# Nanobody variants against a bacterial thylakoid-associated protein

The target was a bacterial thylakoid-associated protein, or possibly one domain of it.

Target sequence: MAKTNTTELLEALAAEIGENVYIDIAKWHLYLSNAKLHTLVAERLYPLITSNSVNEDQVLKVLESISVKIGGGRSEIPLIDLLPLQCQVNLVDILEKYQSEF

Starting nanobody (VHH, 119 residues): QVQLQESGGGLVQAGGSLRLSCAASGSVDIPIIMGWYRQAPGKLRELVAAIAVIGDTDYADSVKGRFTISRDNAKNTVYLQMNSLKAEDTAVYYCNALAFSGLDLREYWGQGTQVTVSS

Backbone model:
């Protein structure tokens, strides 16, 4: 079976992340697709798939490296601080699935 | 740049109704949260109602059952239907929007519209 090209795989990953992973802003659950962050997150995590390096620690390290600016840039917090634990688990599960199919 | 344009304020008798509108314009994606705050003289600005892009709402206890927030995502517009108005609802009402620009979470405010409830 021929491999799916990189663009198609990345778009599929981004869509699945965007529909199943949300961040908390105050009391609101905001899915990554609605915040338009799903493509960036997929792009940052994709190298773990291609290097066969997906695990909880590696995923969390990537998420820690993604900073969200607040207050016009006065504060920055890592994206992982906005992710509920269940969303972190979901994200790892999605990446493991895509890694197994790569 | 996002600009918020409010309309619908004015003078109304107690027990009456008003409908506020706030349209977001400029180079912005759909705001993830839009809402209304109000400030009466000598008081702090307080949340009145907010609505998320997916439709979830939040209301201050003082307005529950009387006010209804809604949004039209195609127009980037939020509405506040205010029924059974009371003198204590007299305030400047400010539109508020929260939107991502990339990884930058920005907050925007309108200029405010006066609502005055007479007895």
């Amino acid at each position: 079976m021929a491999k799916t090209n990189t663009t198609e795989l990345l778009e599929a990953l981004a869509a699945e992340i965007g529909e199943n992973v949300y961040i908390d802003i105050a009391k609101w659950h905001l899915y990554l697709s609605n915040a338009k962050l799903h493509t960036l997150v997929a792009e940052r995590l994709y190298p773990l798939i291609t290097s066969n390096s997906v695990n909880e620690d590696q995923v969390l390290k990537v998420l820690e490296s993604i900073s969200v600016k607040i207050g016009g840039g006065r504060s920055e917090i890592p994206l992982i601080d906005l992710l509920p634990l269940q969303c972190q688990v979901n994200l790892v599960d999605i990446l493991e699935k895509y890694q197994s199919e790569f | 740049q996002v600009q918020l344009q409010e309309s619908g304020g004015g003078l109304v008798q107690a027990g009456g109704s008003l409908r506020l509108s706030c349209a977001a314009s400029g180079s912005v994606d759909i705001p993830i949260i839009m809402g209304w705050y109000r400030q009466a003289p000598g008081k702090l600005r307080e949340l009145v109602a907010a609505i998320a892009v997916i439709g979830d709402t939040d209301y201050a206890d003082s307005v529950k059952g009387r006010f209804t927030i809604s949004r039209d995502n195609a127009k980037n517009t939020v509405y506040l239907q205010m029924n059974s108005l009371k003198a204590e609802d007299t305030a400047v009402y400010y539109c508020n929007a929260l939107a991502f620009s990339g990884l930058d979470l920005r907050e925007y405010w309108g200029q405010g519209t006066q609502v005055t409830v007479s007895s």

All structures, and all judgments of whether binding rose, fell or held steady, were computed rather than measured. Residues are numbered sequentially along each chain, without an antibody numbering scheme.

The starting design engaged the target with all its CDRs. In CDR1, Asp29 lay against target Lys36, and Ile32 against target Leu30 and Ala35. Ile33 joined the CDR2 residues Ala50, Ala52, Asp56 and Asp58 around target Trp28. Asp58 also formed a salt bridge with target Lys27, while Val53 met target Asn34.

In CDR3, Phe100 rested on target Ile23, Ala35 and Leu37, Leu103 on target Leu40, Ile66 and Val68, and Leu105 on target Ile25. Both binder leucines made backbone hydrogen bonds with target Lys69, a strand residue that Asp104 also touched. This design was the first lead.

## Variant 1: A50Y, F100I

With A50Y and F100I, the modelled complex seemed far more loosely bound. No reliable pose emerged, so the new contacts were unknown. Tyrosine may have crowded target Trp28 where the small Ala50 had fitted, and isoleucine may have covered less of the hydrophobic patch beneath Phe100.

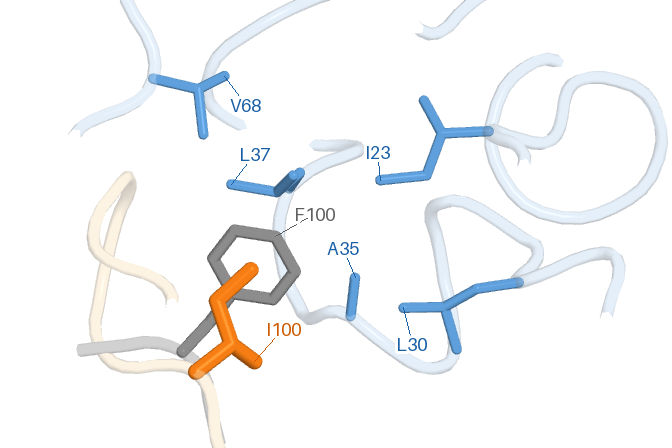
F100I near target Ile23, Ala35 and Leu37, with the old side chain gray, the new one orange and target residues blue. Only one of the repeated predictions is pictured each time, with dashes for its possible hydrogen bonds; the text counts only contacts that most of the models share.

## Variant 2: D56I, D104Q

The D56I, D104Q variant showed sharply reduced predicted binding. It could not be placed with confidence. Both replacements removed a negative charge, one beside target Trp28 and one beside target Lys69. Weaker attraction to that lysine was a plausible but unproven cause.

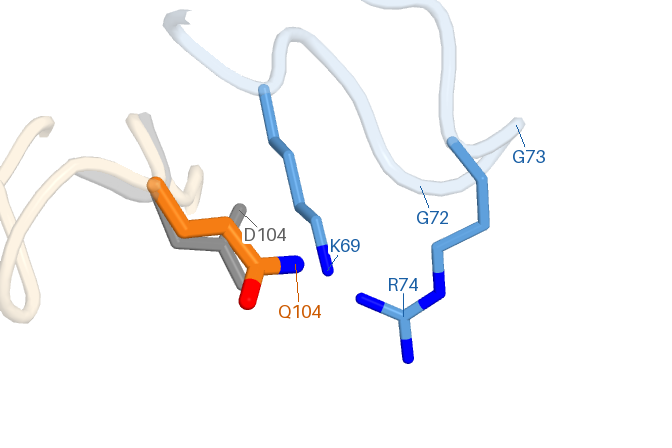
D104Q with target Lys69, Gly72, Gly73 and Arg74.

## Variant 3: I32L, D56N

The computed effect of I32L and D56N on binding was about neutral. Leu32 kept the contacts with target Leu30 and Ala35 and also reached target Asn34. Asn56, similar in shape to aspartate, still lay against target Trp28, suggesting that this contact did not need a charge. Neither replacement was carried forward.

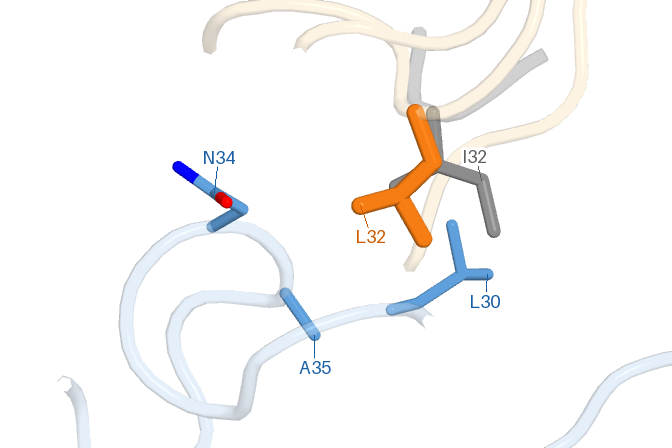
I32L with target Leu30, Asn34 and Ala35.

## Variant 4: F100L, L103M, R106N

With F100L, L103M and R106N, the predicted complex seemed much looser. Its pose was uncertain. Arg106 had made no steady target contact, whereas Phe100 and Leu103 had covered the hydrophobic surface around target Leu37 and Leu40. Leucine and methionine preserved the nonpolar character, so shape may have mattered too.

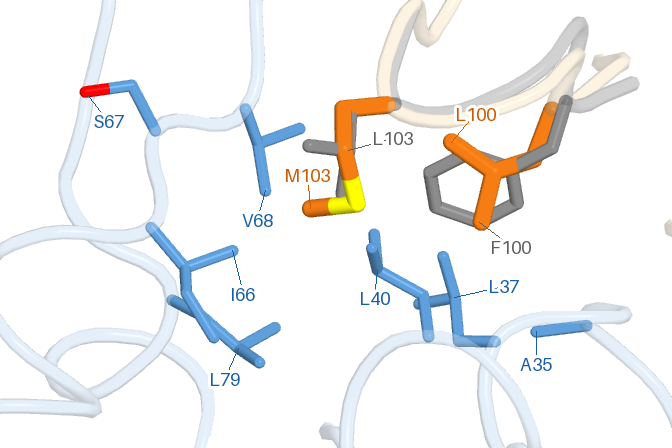
L103M and F100L near target Ala35, Leu37, Leu40, Ile66 and Val68.

## Variant 5: D29A, G102F, L105V

The D29A, G102F, L105V variant showed a large drop in predicted binding. No dependable pose was found. Ala29 gave up the acidic group near target Lys36, Phe102 added a ring where glycine had only grazed target Leu37, and Val105 shortened the side chain facing target Ile25. Any of these could have contributed.

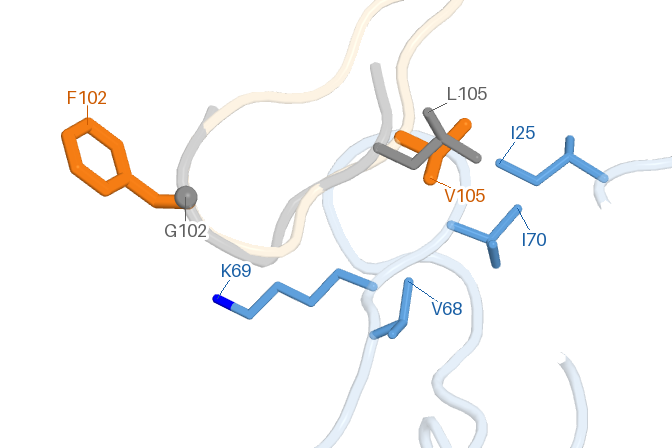
L105V and G102F near target Ile25, Val68, Lys69 and Ile70.

## Variant 6: A52I, G102Y, L105V

The modelled effect of A52I, G102Y and L105V was strongly detrimental. The pose was again unresolved. Isoleucine added branched bulk where Ala52 had met target Trp28. Like variant 5, this one combined an aromatic residue at 102 with valine at 105, which cast suspicion on that pair without separating them.

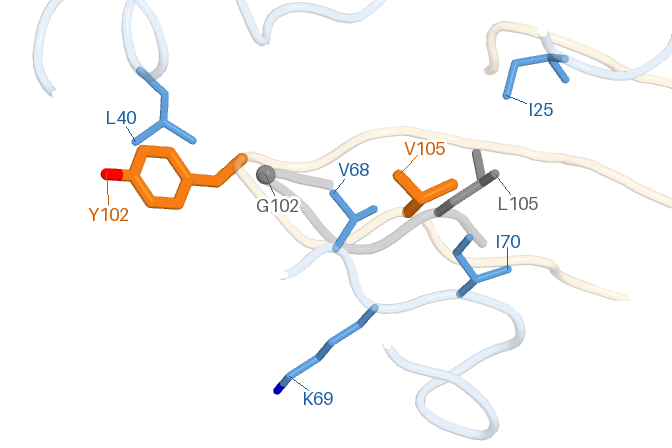
L105V and G102Y near target Ile25, Leu40, Val68 and Lys69.

## Variant 7: I54L, L103G, D104N

With I54L, L103G and D104N, the complex was predicted to be far more loosely bound. No trustworthy placement was obtained. Ile54 had only brushed target His29 and Asn34. Larger costs probably lay in CDR3, where glycine removed the side chain covering target Leu40, Ile66 and Val68, and asparagine removed the charge beside target Lys69.

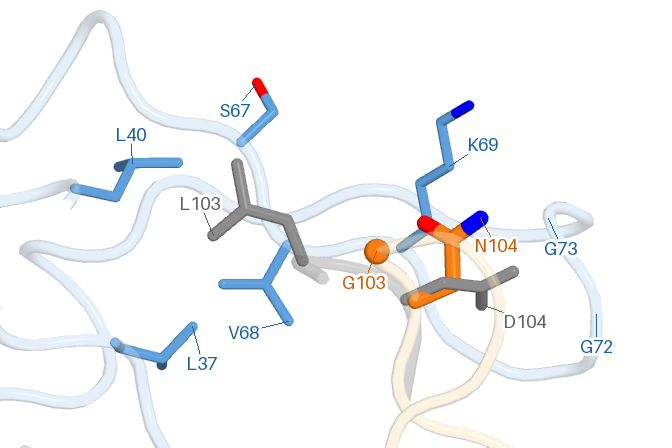
L103G and D104N laid onto the earlier design's pose, near target Leu40, Val68 and Lys69.

## Variant 8: D56F, D58R, L103V

The D56F, D58R, L103V variant showed much weaker computed binding. Its position on the target remained uncertain. Arginine replaced the salt-bridge partner of target Lys27 with a like charge, which could repel it. Phe56 also added bulk beside target Trp28, while Val103 had less reach than leucine.

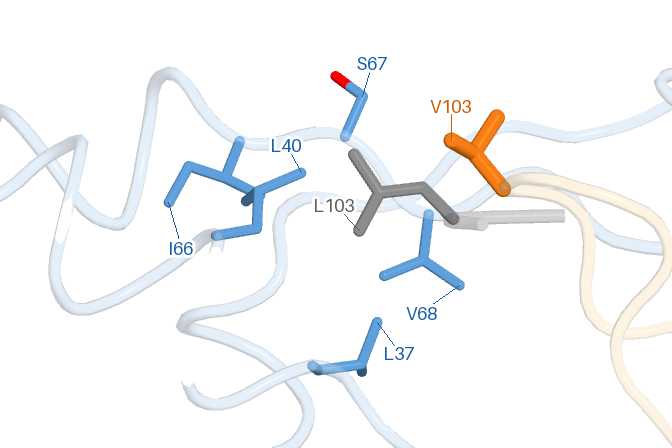
L103V laid onto the earlier design's pose, near target Leu37, Leu40, Ile66 and Val68.

## Variant 9: D58F, F100Y, L103P

The predicted effect of D58F, F100Y and L103P was severely detrimental. No convincing pose remained. Phe58 could not form the salt bridge to target Lys27, and Tyr100 brought a hydroxyl to a nonpolar patch. Proline, rigid and lacking a backbone NH, may have disturbed the backbone pairing of position 103 with target Lys69.

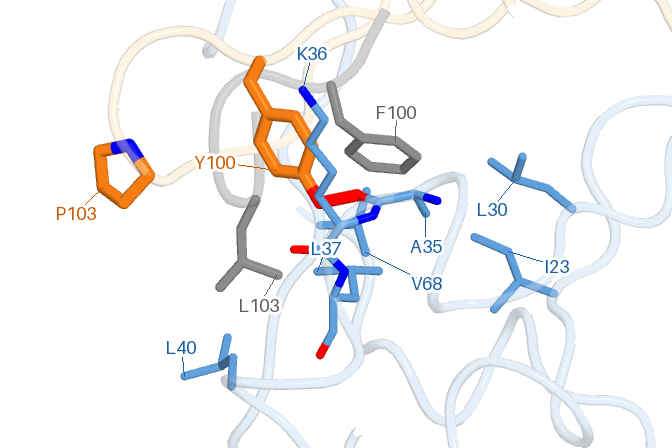
F100Y and L103P near target Ile23, Ala35, Leu37, Leu40 and Val68.

## Variant 10: I32L, V53I

With I32L and V53I, the modelled complex seemed more tightly bound. Leu32 again added target Asn34 to its contacts with Leu30 and Ala35, and the slightly larger Ile53 stayed against that same asparagine. In CDR3, Phe100 now met target Val68 in place of Leu103, and Leu105 also reached target Ile70.

Closer packing around target Asn34 might explain the gain. I32L had brought no net benefit alongside D56N, which pointed toward V53I or the combination, but neither was tested alone. Both replacements were carried forward in the current lead.

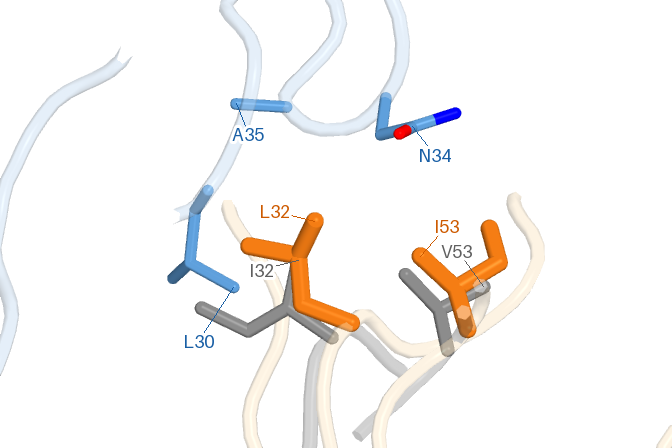
I32L and V53I with target Leu30, Asn34 and Ala35.

## Variant 11: F100W, L105G

The F100W, L105G variant showed greatly reduced predicted binding relative to the current lead. It had no well-defined pose. Tryptophan may have fitted poorly among target Ile23, Ala35, Leu37 and Val68. Glycine removed the side chain covering target Ile25 and Ile70 and may have loosened the backbone paired with target Lys69.

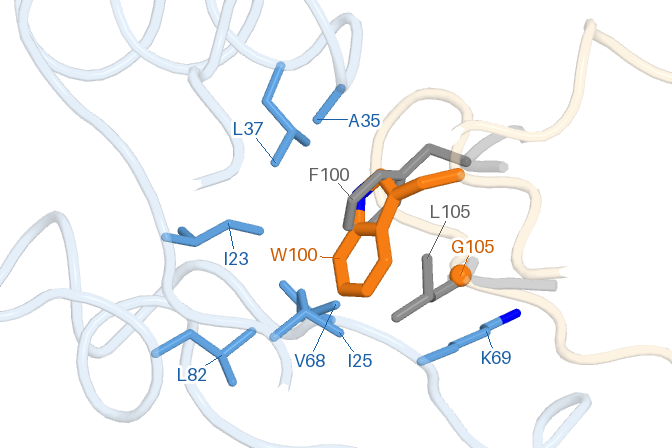
F100W and L105G near target Ile23, Ile25, Leu37, Val68 and Lys69.

## Variant 12: I33L, F100Y, L105E

The computed effect of I33L, F100Y and L105E was strongly detrimental. The complex could not be modelled reliably. Leu33 changed the branching next to target Trp28, and Tyr100 again added a hydroxyl. Glu105 offered a charge to the hydrophobic target Ile25 and Ile70, probably a costly mismatch.

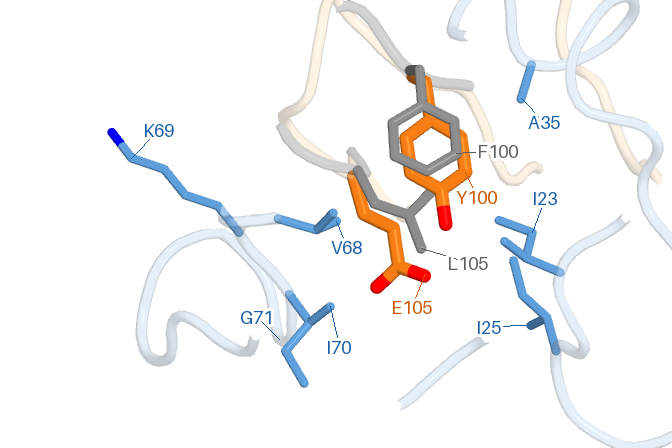
L105E and F100Y near target Ile23, Ile25, Val68 and Ile70.

## Variant 13: L32M, D104G

With L32M and D104G, the predicted complex seemed far looser. No clear pose emerged. Flexible methionine may have fitted target Leu30, Asn34 and Ala35 less snugly than leucine. Gly104 lost the side chain beside target Lys69 and added flexibility between the binder residues hydrogen-bonded to it.

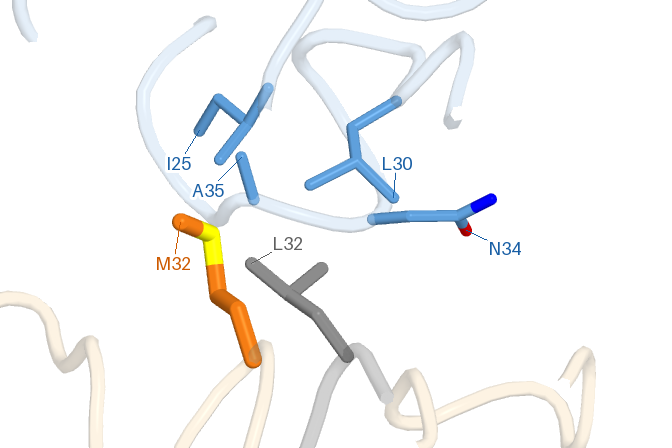
L32M with target Ile25, Leu30, Asn34 and Ala35.

## Variant 14: I33L, F100K

The I33L, F100K variant showed a steep fall in predicted binding. Its placement was unreliable. Lysine put a positive charge where phenylalanine had covered nonpolar target residues, a likely penalty. However, I33L beside target Trp28 had also been present in variant 12 and could not be cleared.

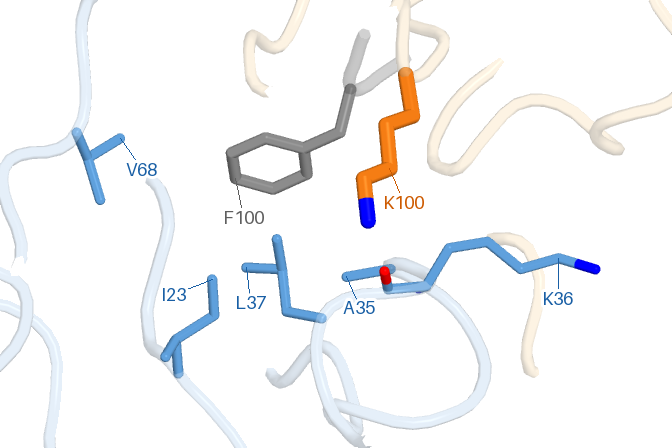
F100K laid onto the earlier design's pose, near target Ile23, Ala35, Leu37 and Val68.

## Variant 15: G102I, L103V

The modelled effect of G102I and L103V was highly detrimental. Ile102 made no lasting target contact. Val103 kept target Leu40 and the backbone bond to Lys69, but traded target Ile66 for Leu37. Asp104 gained a hydrogen bond to the backbone of target Gly72, and Leu105 one to that of target Gly71. These additions did not compensate, perhaps because adjacent β-branched residues strained the loop.

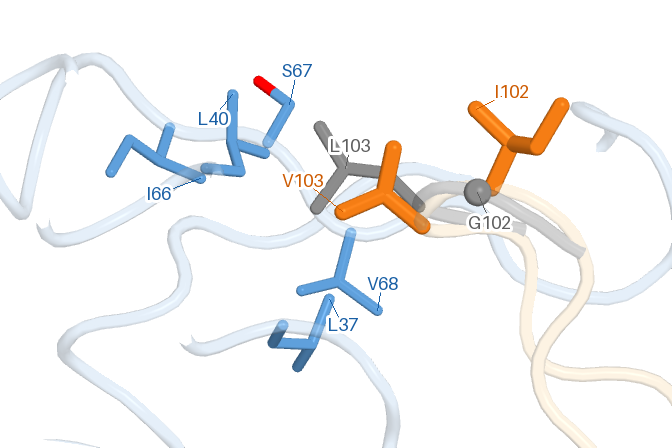
L103V and G102I near target Leu37, Leu40, Ile66 and Val68.

## Variant 16: D56Q, F100L, D104E

With D56Q, F100L and D104E, the modelled complex seemed more loosely bound. Gln56 stayed against target Trp28. Glu104 kept target Lys69 and added a hydrogen bond to the backbone of target Gly73, while binder Leu98 reached target Ile25. However, Leu100 retained only target Leu37, losing Ile23, Ala35 and Val68, and binder Leu32 left target Asn34. The reduced hydrophobic coverage probably outweighed the additions.

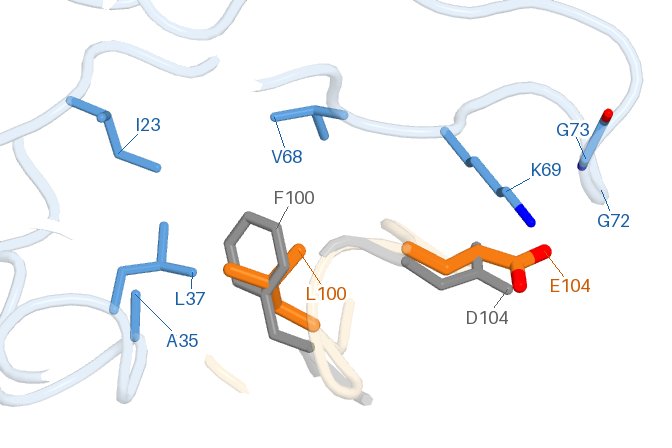
F100L and D104E near target Ile23, Leu37, Val68, Lys69 and Gly73.

## Variant 17: I33M, I53S, G102L

The I33M, I53S, G102L variant showed far weaker predicted binding. Met33 still met target Trp28, but the small, polar Ser53 only skimmed target Leu30 and Asn34, and Leu102 scarcely reached target Leu37. Binder Leu32 exchanged target Asn34 and Ala35 for Ile25 and Trp28, and Phe100 gained target Ile25. The weakened hold on the target helix at Asn34 may have contributed.

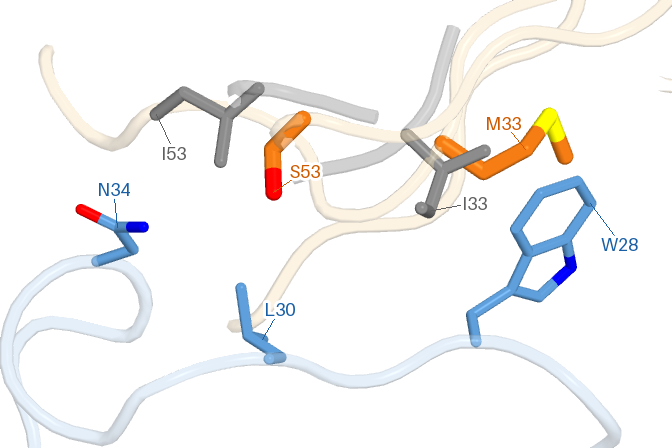
I33M and I53S with target Trp28, Leu30 and Asn34.

## Variant 18: L32F, A50P, D58G

The predicted effect of L32F, A50P and D58G was strongly detrimental. Phe32 kept target Leu30 and reached Ile25 but lost Asn34 and Ala35. Pro50 remained against target Trp28, while Gly58 merely grazed it and lost the salt bridge to target Lys27. In CDR3, Phe100 gained target Leu30, Leu103 gained target Leu37, and Leu105 lost target Ile70. The missing salt bridge and helix contacts were both plausible causes.

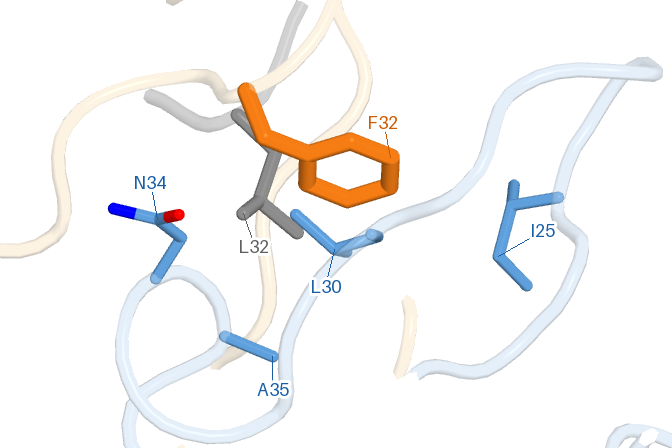
L32F with target Ile25, Leu30, Asn34 and Ala35.

## Variant 19: I33V, A52D, A99Q

With I33V, A52D and A99Q, the modelled complex seemed more tightly bound. Val33 and Asp52 both kept their contact with target Trp28, and Gln99, like the alanine before it, had no steady target contact. A smaller residue at 33 may have complemented a larger one at 52, but the contacts did not explain the gain. All three replacements were carried forward.

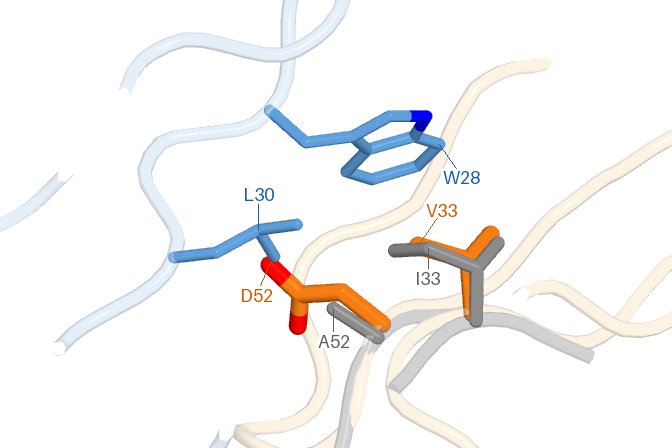
I33V and A52D with target Trp28 and Leu30.

## The final design

Variant 19 was the best design overall, carrying I32L, I33V, A52D, V53I and A99Q. It was predicted to bind better than the start, with moderate confidence in its interface.

Final sequence: QVQLQESGGGLVQAGGSLRLSCAASGSVDIPLVMGWYRQAPGKLRELVAAIDIIGDTDYADSVKGRFTISRDNAKNTVYLQMNSLKAEDTAVYYCNALQFSGLDLREYWGQGTQVTVSS

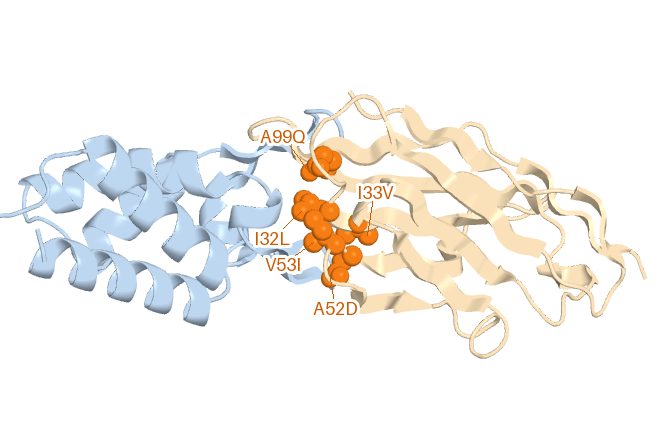
The whole final complex, with the target pale blue, the binder pale orange and side chains that differ from the start as orange spheres.

## What this target wants from a binder

The predictions favored a CDR3 with Phe100 over target Ile23, Ala35, Leu37 and Val68, Leu103 against target Leu40 and Ile66, and Leu105 against target Ile25 and Ile70. Both leucines paired through their backbones with target Lys69, with Asp104 between them and a glycine at 102.

Around target Trp28, they favored compact binder side chains: Val33, Ala50 and Asp52, with Asp58 bridging to target Lys27. Near target Asn34, they favored the medium aliphatic Leu32 and Ile53. Asp29 remained beside target Lys36.

The predictions argued against charging, shrinking or reshaping the hydrophobic residues at binder positions 100, 103 and 105, adding bulk at 102, or replacing the aspartates at 58 and 104. Every variant combined replacements, so these preferences remain inferences about individual positions.